# Substitutions in a minibinder against a bacterial diphthamide synthase domain protein

The target is a bacterial protein containing a diphthamide synthase domain, and the sequence used here may cover just one domain of it.

Target sequence: MRKFIMSYSCGKDSTLALYRMIKNGHIPASLLVTVNKSENRSWFHGVPEALIKKVSNSLNIPVILVESKGDNYASTFTEALIHGKKNLGVDSCIFGDIDLEEHRTWCTDRCNEAGIEAIFPLWQEDREELVYEFIDSGFKTVIKNVKLQCMGEKFLGKILTRDVVKDIKGTGSDACGENGEYHTFVYDGPIFKYPIKFKTNGIVKNETHGFLDIEEICNE

The binder is a 91-residue miniprotein that starts as: GSLIIVEEVIGLASGNKKAEKEVAKRLSTFSPPFLILLMFDELEKAKESGEISDEKYKKMVDILKEFINKYGGQNFDMKVLKKLAKKWKKV

Computed backbone of the complex, before any changes:
């Protein structure tokens, strides 16, 4: 039995990794989310901080927000892990990475600096099988980011179902989006006390990427 | 050295189109925000080890921060990275 920090993106892979740890009897002491201070959004997926807090409440797991403008991110991440070891009694940090070795190395280095173990529950498993495990487990997730050269903006706002996975594969994209083809926001499923309500403010695009602009609903 | 990703990015401005295409392909395996974090991490390590001077470190970091403020970290596509590479090459 481990007591752990979950490095959390609100996306499907980090949620599946969290779910597997909980199912195996381990204790989530906290989520860890890195926030871009100038945008008040998560670094990797651009999830608004207010939505991250609603997700934390629905999961009934506290969240540590690591705020950075980039130039001190690694040290700030390590300090948060040291704090978790010292004050929450964690022995490990969990990551949803599947097979990108550079990501694994970076994460492992931060954990080594903090004196805790890095654990990758999904490491080198079949990408498509992981997506189906996520869907079949009962999670609901919306596609919020796409790489436009890989996938069209028509995917933004779609719920990730088995049929949508087939459509993603039909574009030649990785079914799991591990190479950045798409990212998701998980709003419901096992381990959630209630579905997360959010509103959409349309689609934002640049030359390479499309984003579903999502926001909390303030009157709840 | 410590500047593996930073030197790859500078390679986007090499002037050799085949080499630039190969570098772009390798860099495209990273999400843009993670690539930015790797670049900050490498610059810090290179300063601490003495591989680059404090002056060079400050100039490169200030340029990277300027680009993040202008474009946003999620929007660092290959065109933005090539512009960054051109500025870094002059440092």
């Amino acid at each position: 039995m481990r007591k752990f920090i979950m490095s959390y993106s609100c996306g499907k892979d980090s949620t599946l990794a969290l779910y597997r740890m909980i199912k195996n009897g381990h204790i989530p002491a906290s989520l860890l989310v890195t926030v871009n201070k100038s945008e008040n959004r998560s670094w990797f997926h651009g999830v608004p901080e207010a939505l991250i807090k609603k997700v934390s409440n629905s999961l009934n797991i506290p969240v540590i927000l690591v705020e950075s403008k980039g130039d001190n991110y690694a040290s700030t991440f390590t300090e948060a892990l040291i704090h978790g070891k010292k004050n929450l009694g964690v022995d490990s940090c969990i990551f949803g990475d599947i097979d990108l070795e550079e990501h694994r190395t970076w994460c492992t280095d931060r954990c080594n600096e903090a004196g805790i173990e890095a654990i990758f529950p999904l490491w080198q498993e079949d990408r498509e099988e992981l997506v189906y495990e996520f869907i079949d487990s009962g999670f609901k997730t919306v596609i919020k980011n796409v790489k436009l050269q890989c996938m069209g903006e028509k995917f933004l706002g779609k719920i990730l179902t088995r049929d949508v996975v087939k459509d993603i594969k039909g574009t030649g994209s990785d079914a799991c989006g591990e190479n950045g083809e798409y990212h998701t926001f998980v709003y419901d499923g096992p381990i959630f006390k209630y579905p997360i309500k959010f509103k959409t403010n349309g689609i934002v695009k640049n030359e390479t990427h499309g984003f579903l602009d999502i926001e909390e609903i303030c009157n709840e | 050295g410590s500047l593996i990703i930073v030197e790859e990015v500078i390679g986007l401005a090499s002037g050799n189109k085949k080499a630039e295409k190969e570098v772009a392909k390798r860099l495209s395996t990273f999400s843009p925000p993670f690539l930015i974090l790797l670049m900050f991490d490498e610059l810090e390590k290179a300063k601490e080890s003495g591989e680059i001077s404090d002056e060079k470190y400050k100039k490169m970091v200030d340029i990277l921060k300027e680009f993040i403020n202008k474009y946003g970290g999620q929007n660092f596509d290959m065109k933005v990275l090539k512009k960054l590479a051109k500025k870094w090459k002059k440092v």

The site on the target includes an aromatic patch formed by Trp43 and Phe44 in a loop and Tyr73 and Trp106 in helices. Around it lie Glu102, His103 and several polar loops, one running from Lys69 to Asp71. Structures and outcomes alike are computed rather than measured, with each effect reflecting how a model rates the predicted interface. Every mutant is compared with the baseline, the best design so far, and substitutions carry forward only when the mutant replaces it.

1. Phe34Leu changes a residue in binder helix 3 that rests against the target's Phe44, Glu102, His103 and Trp106. Predicted affinity is about the same. Leucine keeps these neighbors except Phe44, and binder Ile36 loses touch with target Trp43. A smaller hydrophobic side chain seems adequate here.

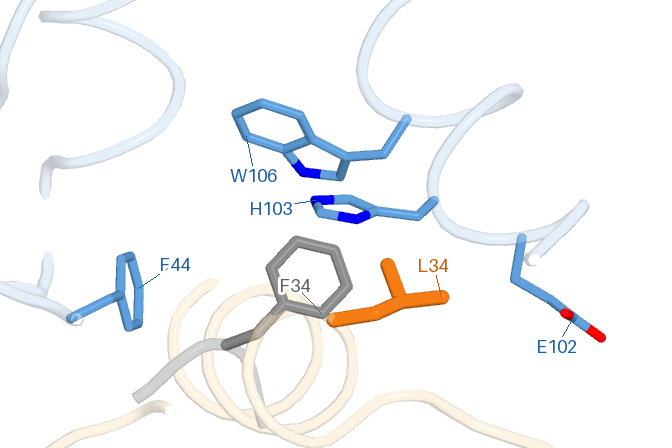
Phe34Leu, with the old side chain in gray, the new one in orange, and target Phe44, Glu102, His103 and Trp106 in blue. Only one of the repeated predictions is pictured each time, with dashes for its possible hydrogen bonds; the description keeps to bonds found in a majority of the models.

2. Gly73Ile adds a side chain to a binder loop position that only grazes target Glu39. The mutant is expected to be a far stronger binder and becomes the baseline. Isoleucine lies against target Asn36 and Trp43, and binder Leu37 now reaches Trp43 too. The gain probably comes from covering the tryptophan ring with nonpolar surface that glycine cannot supply.

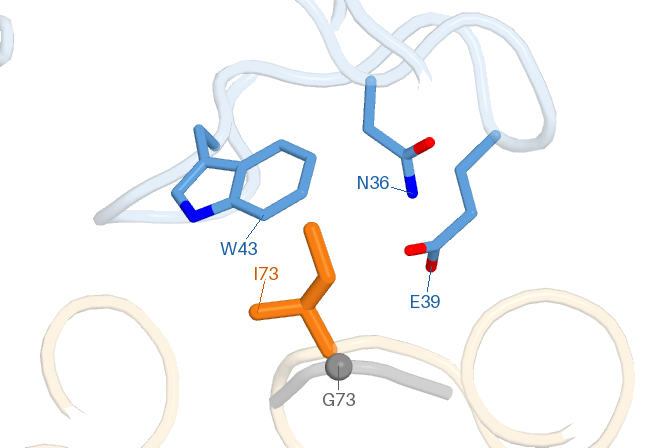
Gly73Ile with target Asn36, Glu39 and Trp43.

3. Pro33Met and Phe34Tyr alter adjacent residues in binder helix 3. The proline sits against target Trp43 and Phe44, with a backbone hydrogen bond to Trp43, while the phenylalanine meets Phe44, Glu102, His103 and Trp106. Predicted affinity is far lower. The binder can no longer be placed reliably, so there are no new contacts to interpret. Both replacements are larger and may crowd a close fit, but neither can be blamed individually.

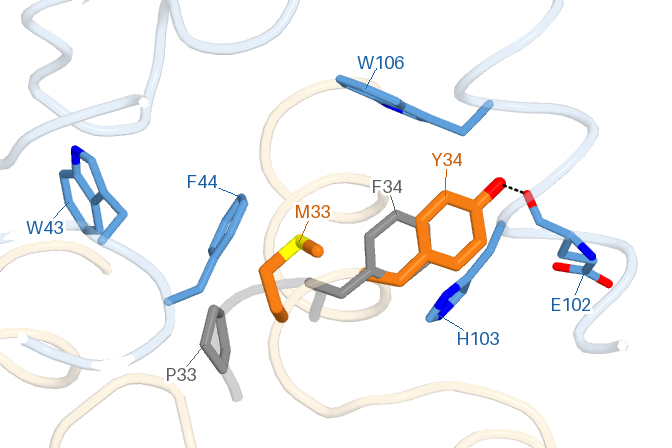
Pro33Met and Phe34Tyr with target Trp43, Phe44, Glu102, His103 and Trp106.

4. Gly72Asn replaces a binder loop glycine that brushes target Glu39. Predicted affinity is essentially unchanged. Asparagine makes the same glancing contact, and binder Lys65 picks up target Lys69. Position 72 appears too peripheral for this side chain to matter.

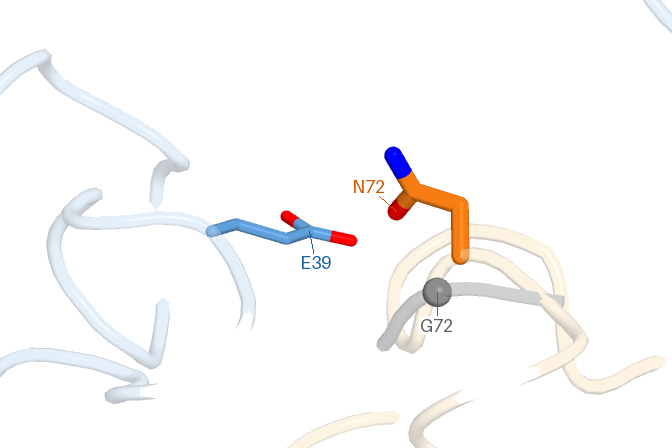
Gly72Asn with target Glu39.

5. Phe30Tyr modifies a binder loop residue lying against target Glu102, and Lys87Ala trims a helix 5 residue with no consistent target contact. The mutant is expected to bind about as well as the baseline. Tyrosine adds a hydrogen bond to Glu102 and touches target Leu100, while the alanine remains unengaged. The new bond may only repay the cost of displacing water.

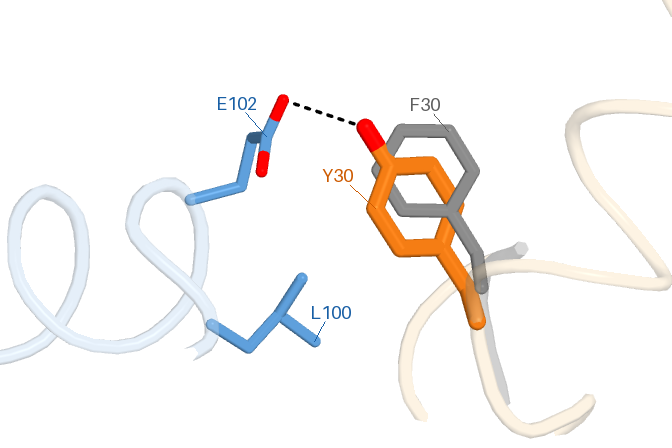
Phe30Tyr with target Leu100 and Glu102.

6. Leu37Met falls in binder helix 3, where leucine contacts target Trp43, Phe44, Tyr73 and Trp106. This is expected to be a weaker binder. Methionine retains Tyr73 and Trp106 but loses Trp43 and Phe44, suggesting that a flexible, unbranched chain fills this aromatic patch less well.

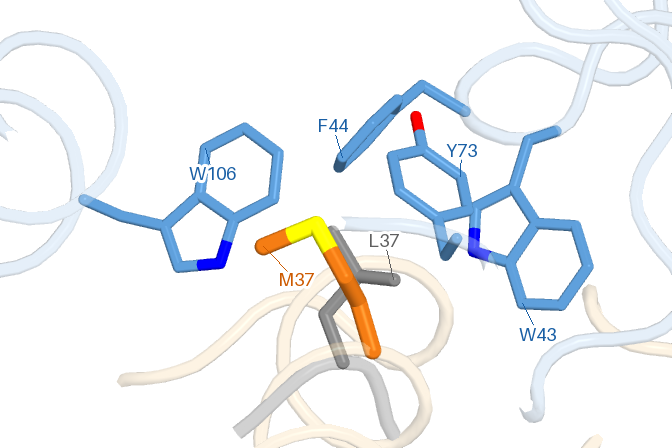
Leu37Met with target Trp43, Phe44, Tyr73 and Trp106.

7. Phe40His exchanges the ring in binder helix 3 that covers target Gly70 and Asp71. Predicted affinity is lower. Histidine keeps both contacts and forms a hydrogen bond to the Asp71 backbone, which apparently does not compensate for a smaller, more polar ring.

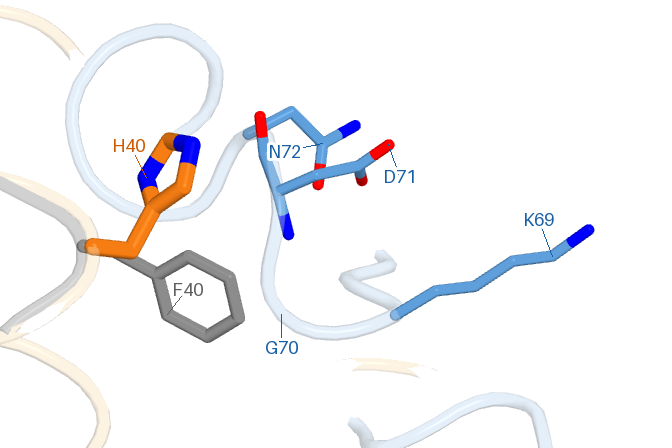
Phe40His with target Lys69, Gly70, Asp71 and Asn72.

8. Leu37Ile rearranges the binder side chain that faces target Trp43, Phe44, Tyr73 and Trp106. Predicted affinity is higher, and Ile37 joins the baseline. Its partners are the same, so the contacts alone do not explain the gain. Branching nearer the backbone may give a snugger, less mobile fit than leucine or methionine offers.

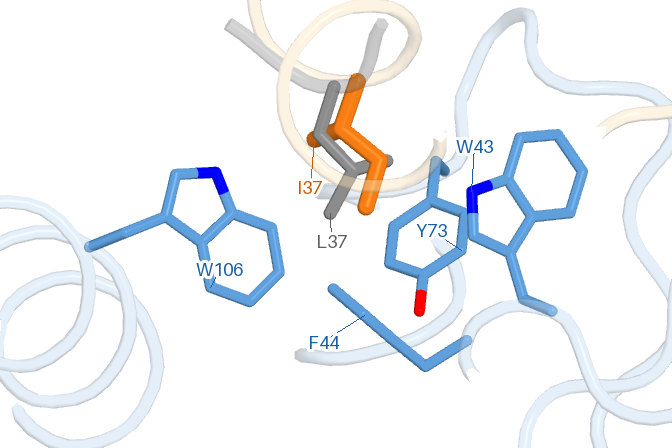
Leu37Ile with target Trp43, Phe44, Tyr73 and Trp106.

9. Glu44Lys and Lys65His come together. Glu44, in binder helix 3, skims target Asn72, while Lys65, in helix 4, forms a salt bridge with target Asp71. The mutant is expected to be a stronger binder, and both substitutions are kept. His65 hydrogen-bonds to Asp71 and leans on target Lys69, Lys44 lightly touches target Asp71 and Ser75, and binder Asn69 loses its hydrogen bond to target Ser38. Histidine may fit this loop better, or lysine may offer a more favorable charge near Asp71, but the two effects cannot be separated.

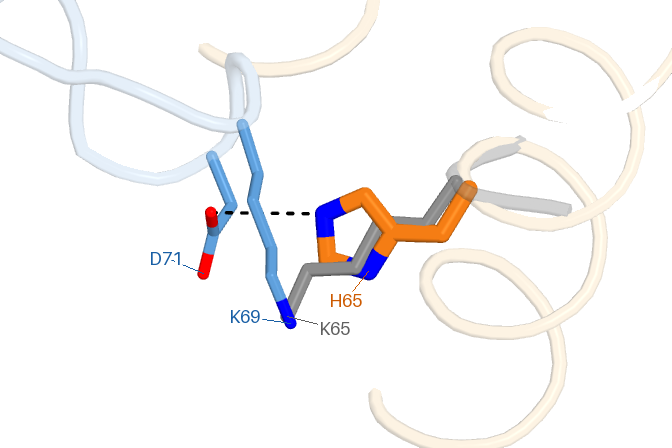
Lys65His with target Lys69 and Asp71.

10. His65Tyr and Ile73Pro change the binder histidine beside target Lys69 and Asp71, and the isoleucine that contacts target Asn36 and Trp43 and makes a backbone hydrogen bond to Glu39. The pair has lower predicted affinity. Tyrosine preserves the histidine's contacts, whereas proline keeps only Trp43. Elsewhere, binder Ile36 loses Trp43, while Phe30, Ile68 and Asn69 gain target contacts. Proline lacks a backbone NH and is a plausible cause, though tyrosine may contribute.

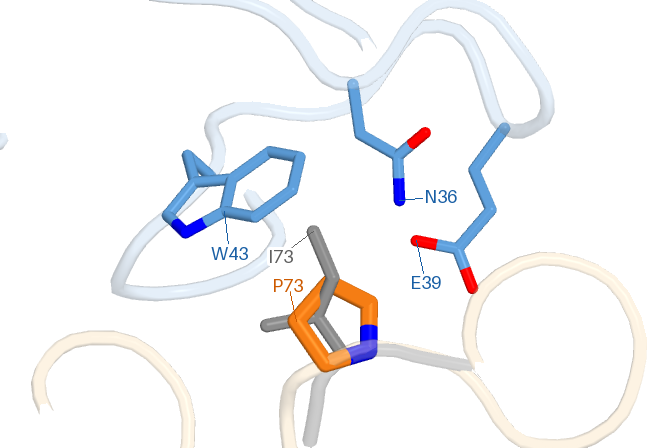
Ile73Pro with target Asn36, Glu39 and Trp43.

11. Phe40Val and Asp41Pro both lie in binder helix 3, where the phenylalanine covers target Gly70 and Asp71 and the aspartate hydrogen-bonds to target Trp106. A far weaker binder is expected. Valine reaches only Asp71, proline has no lasting target contact, and binder Ile36 again loses target Trp43. Reduced coverage, the missing hydrogen bond and a helix strained by proline could all play a part.

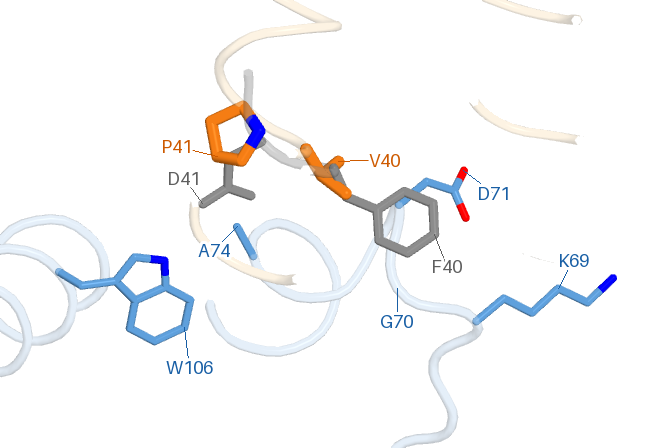
Phe40Val and Asp41Pro with target Lys69, Gly70, Asp71, Ala74 and Trp106.

12. Phe30Gln replaces the binder ring next to target Glu102, and Lys44His replaces the lysine that skirts target Asp71 and Ser75. Predicted affinity hardly moves. Glutamine hydrogen-bonds to Glu102, histidine finds no regular partner, and some contacts shift elsewhere. Both positions seem tolerant, although opposing effects could be cancelling.

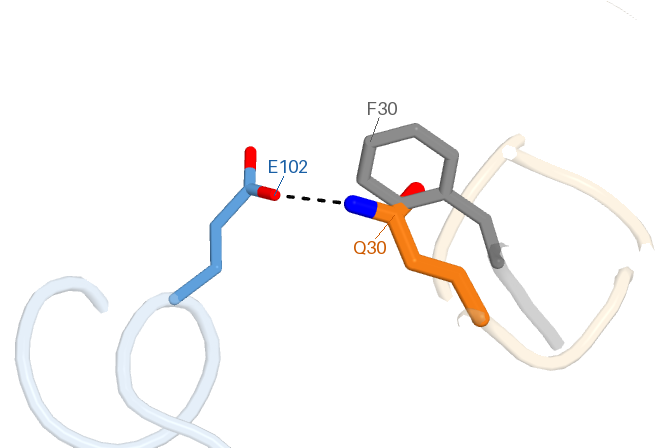
Phe30Gln with target Glu102.

13. Val6Ile enlarges a residue in binder helix 1 that has no persistent contact with the target. Binding is expected to stay much the same. Isoleucine is also away from the interface, which probably explains the result, and a restored hydrogen bond between binder Asn69 and target Ser38 brings no evident benefit.

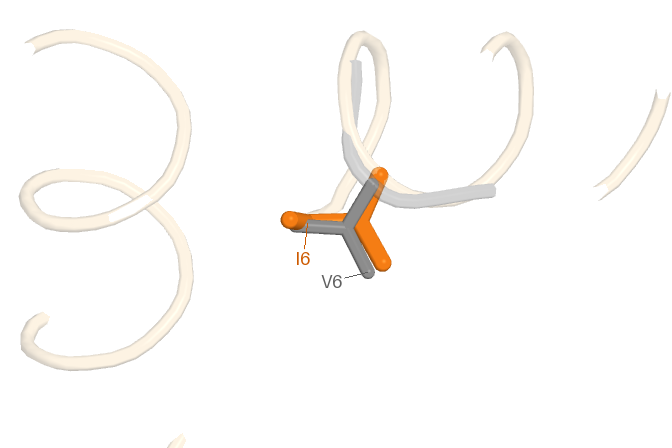
Val6Ile, with no target residue close enough to be drawn.

14. Phe40Asn puts a small amide in place of the binder ring over target Gly70 and Asp71. The mutant is expected to be a weaker binder. Asparagine touches both residues and hydrogen-bonds to the Gly70 backbone. As with histidine, a polar bond seems a poor trade for a broad nonpolar face.

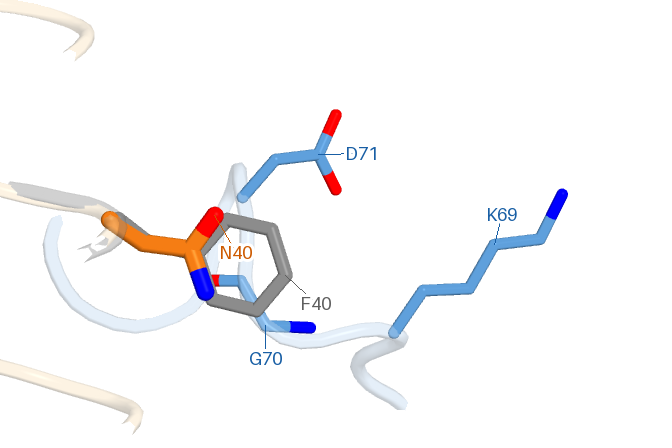
Phe40Asn with target Lys69, Gly70 and Asp71.

15. Asn75Glu introduces a charge at a binder loop position that touches and hydrogen-bonds to target Asn206. Predicted affinity stays roughly level. Glutamate makes a backbone hydrogen bond to Asn206 and rests on target Phe211, while binder Ile73 loses its bond to target Glu39. These gains and losses may balance.

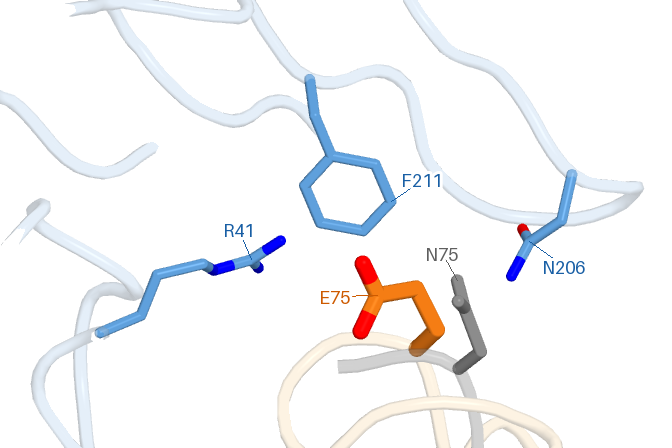
Asn75Glu with target Arg41, Asn206 and Phe211.

16. Phe40Arg places a long, positively charged side chain where the binder ring meets target Gly70 and Asp71. Predicted affinity is much lower. Arginine contacts both and hydrogen-bonds to the Asp71 backbone, but no salt bridge appears. Taken with the other variants at position 40, this suggests that the loop prefers a flat hydrophobic partner despite its acidic residue.

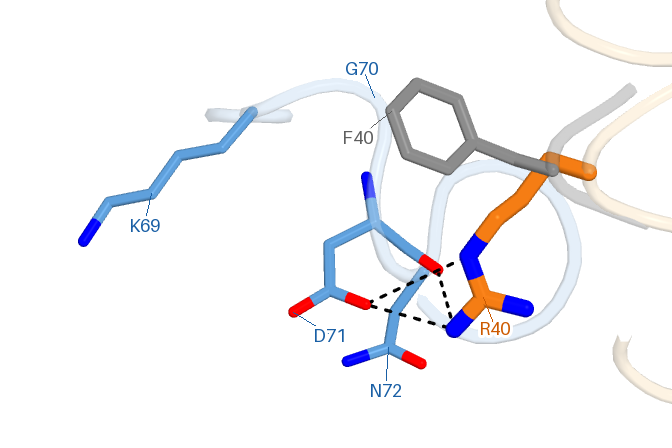
Phe40Arg with target Lys69, Gly70, Asp71 and Asn72.

The best design overall is mutant 9, which carries Leu37Ile, Glu44Lys, Lys65His and Gly73Ile. It is expected to be a far stronger binder than the starting design, and its interface is modelled with confidence.

Final sequence: GSLIIVEEVIGLASGNKKAEKEVAKRLSTFSPPFLIILMFDELKKAKESGEISDEKYKKMVDILHEFINKYGIQNFDMKVLKKLAKKWKKV

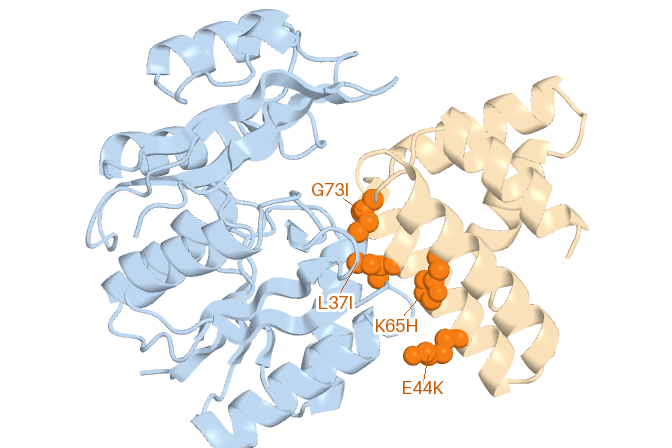
The final complex, with the target in pale blue, the binder in pale orange, and the side chains that differ from the start as orange spheres.

The predictions favor a binder that covers the target's aromatic patch with closely fitting nonpolar side chains. Binder Pro33, Phe34, Ile36 and Ile37 do this from helix 3, and Ile73 reaches target Trp43 from a loop. Shape matters at position 37, where isoleucine is preferred to leucine and leucine to methionine, while position 34 accepts leucine as well as phenylalanine. Against target Gly70 and Asp71, the favored arrangement is a nonpolar aromatic ring at binder position 40, with His65 and Lys44 supported only as a pair. Binder positions 6, 30, 72, 75 and 87 tolerate the substitutions tried.

The predictions argue against polar or charged replacements for binder Phe40, even those that add a hydrogen bond, and against leaving glycine at position 73. They also disfavor Met33 with Tyr34, Val40 with Pro41, and Tyr65 with Pro73, each tested only in combination. On this target, well-fitted hydrophobic surface generally does more for predicted affinity than extra hydrogen bonds.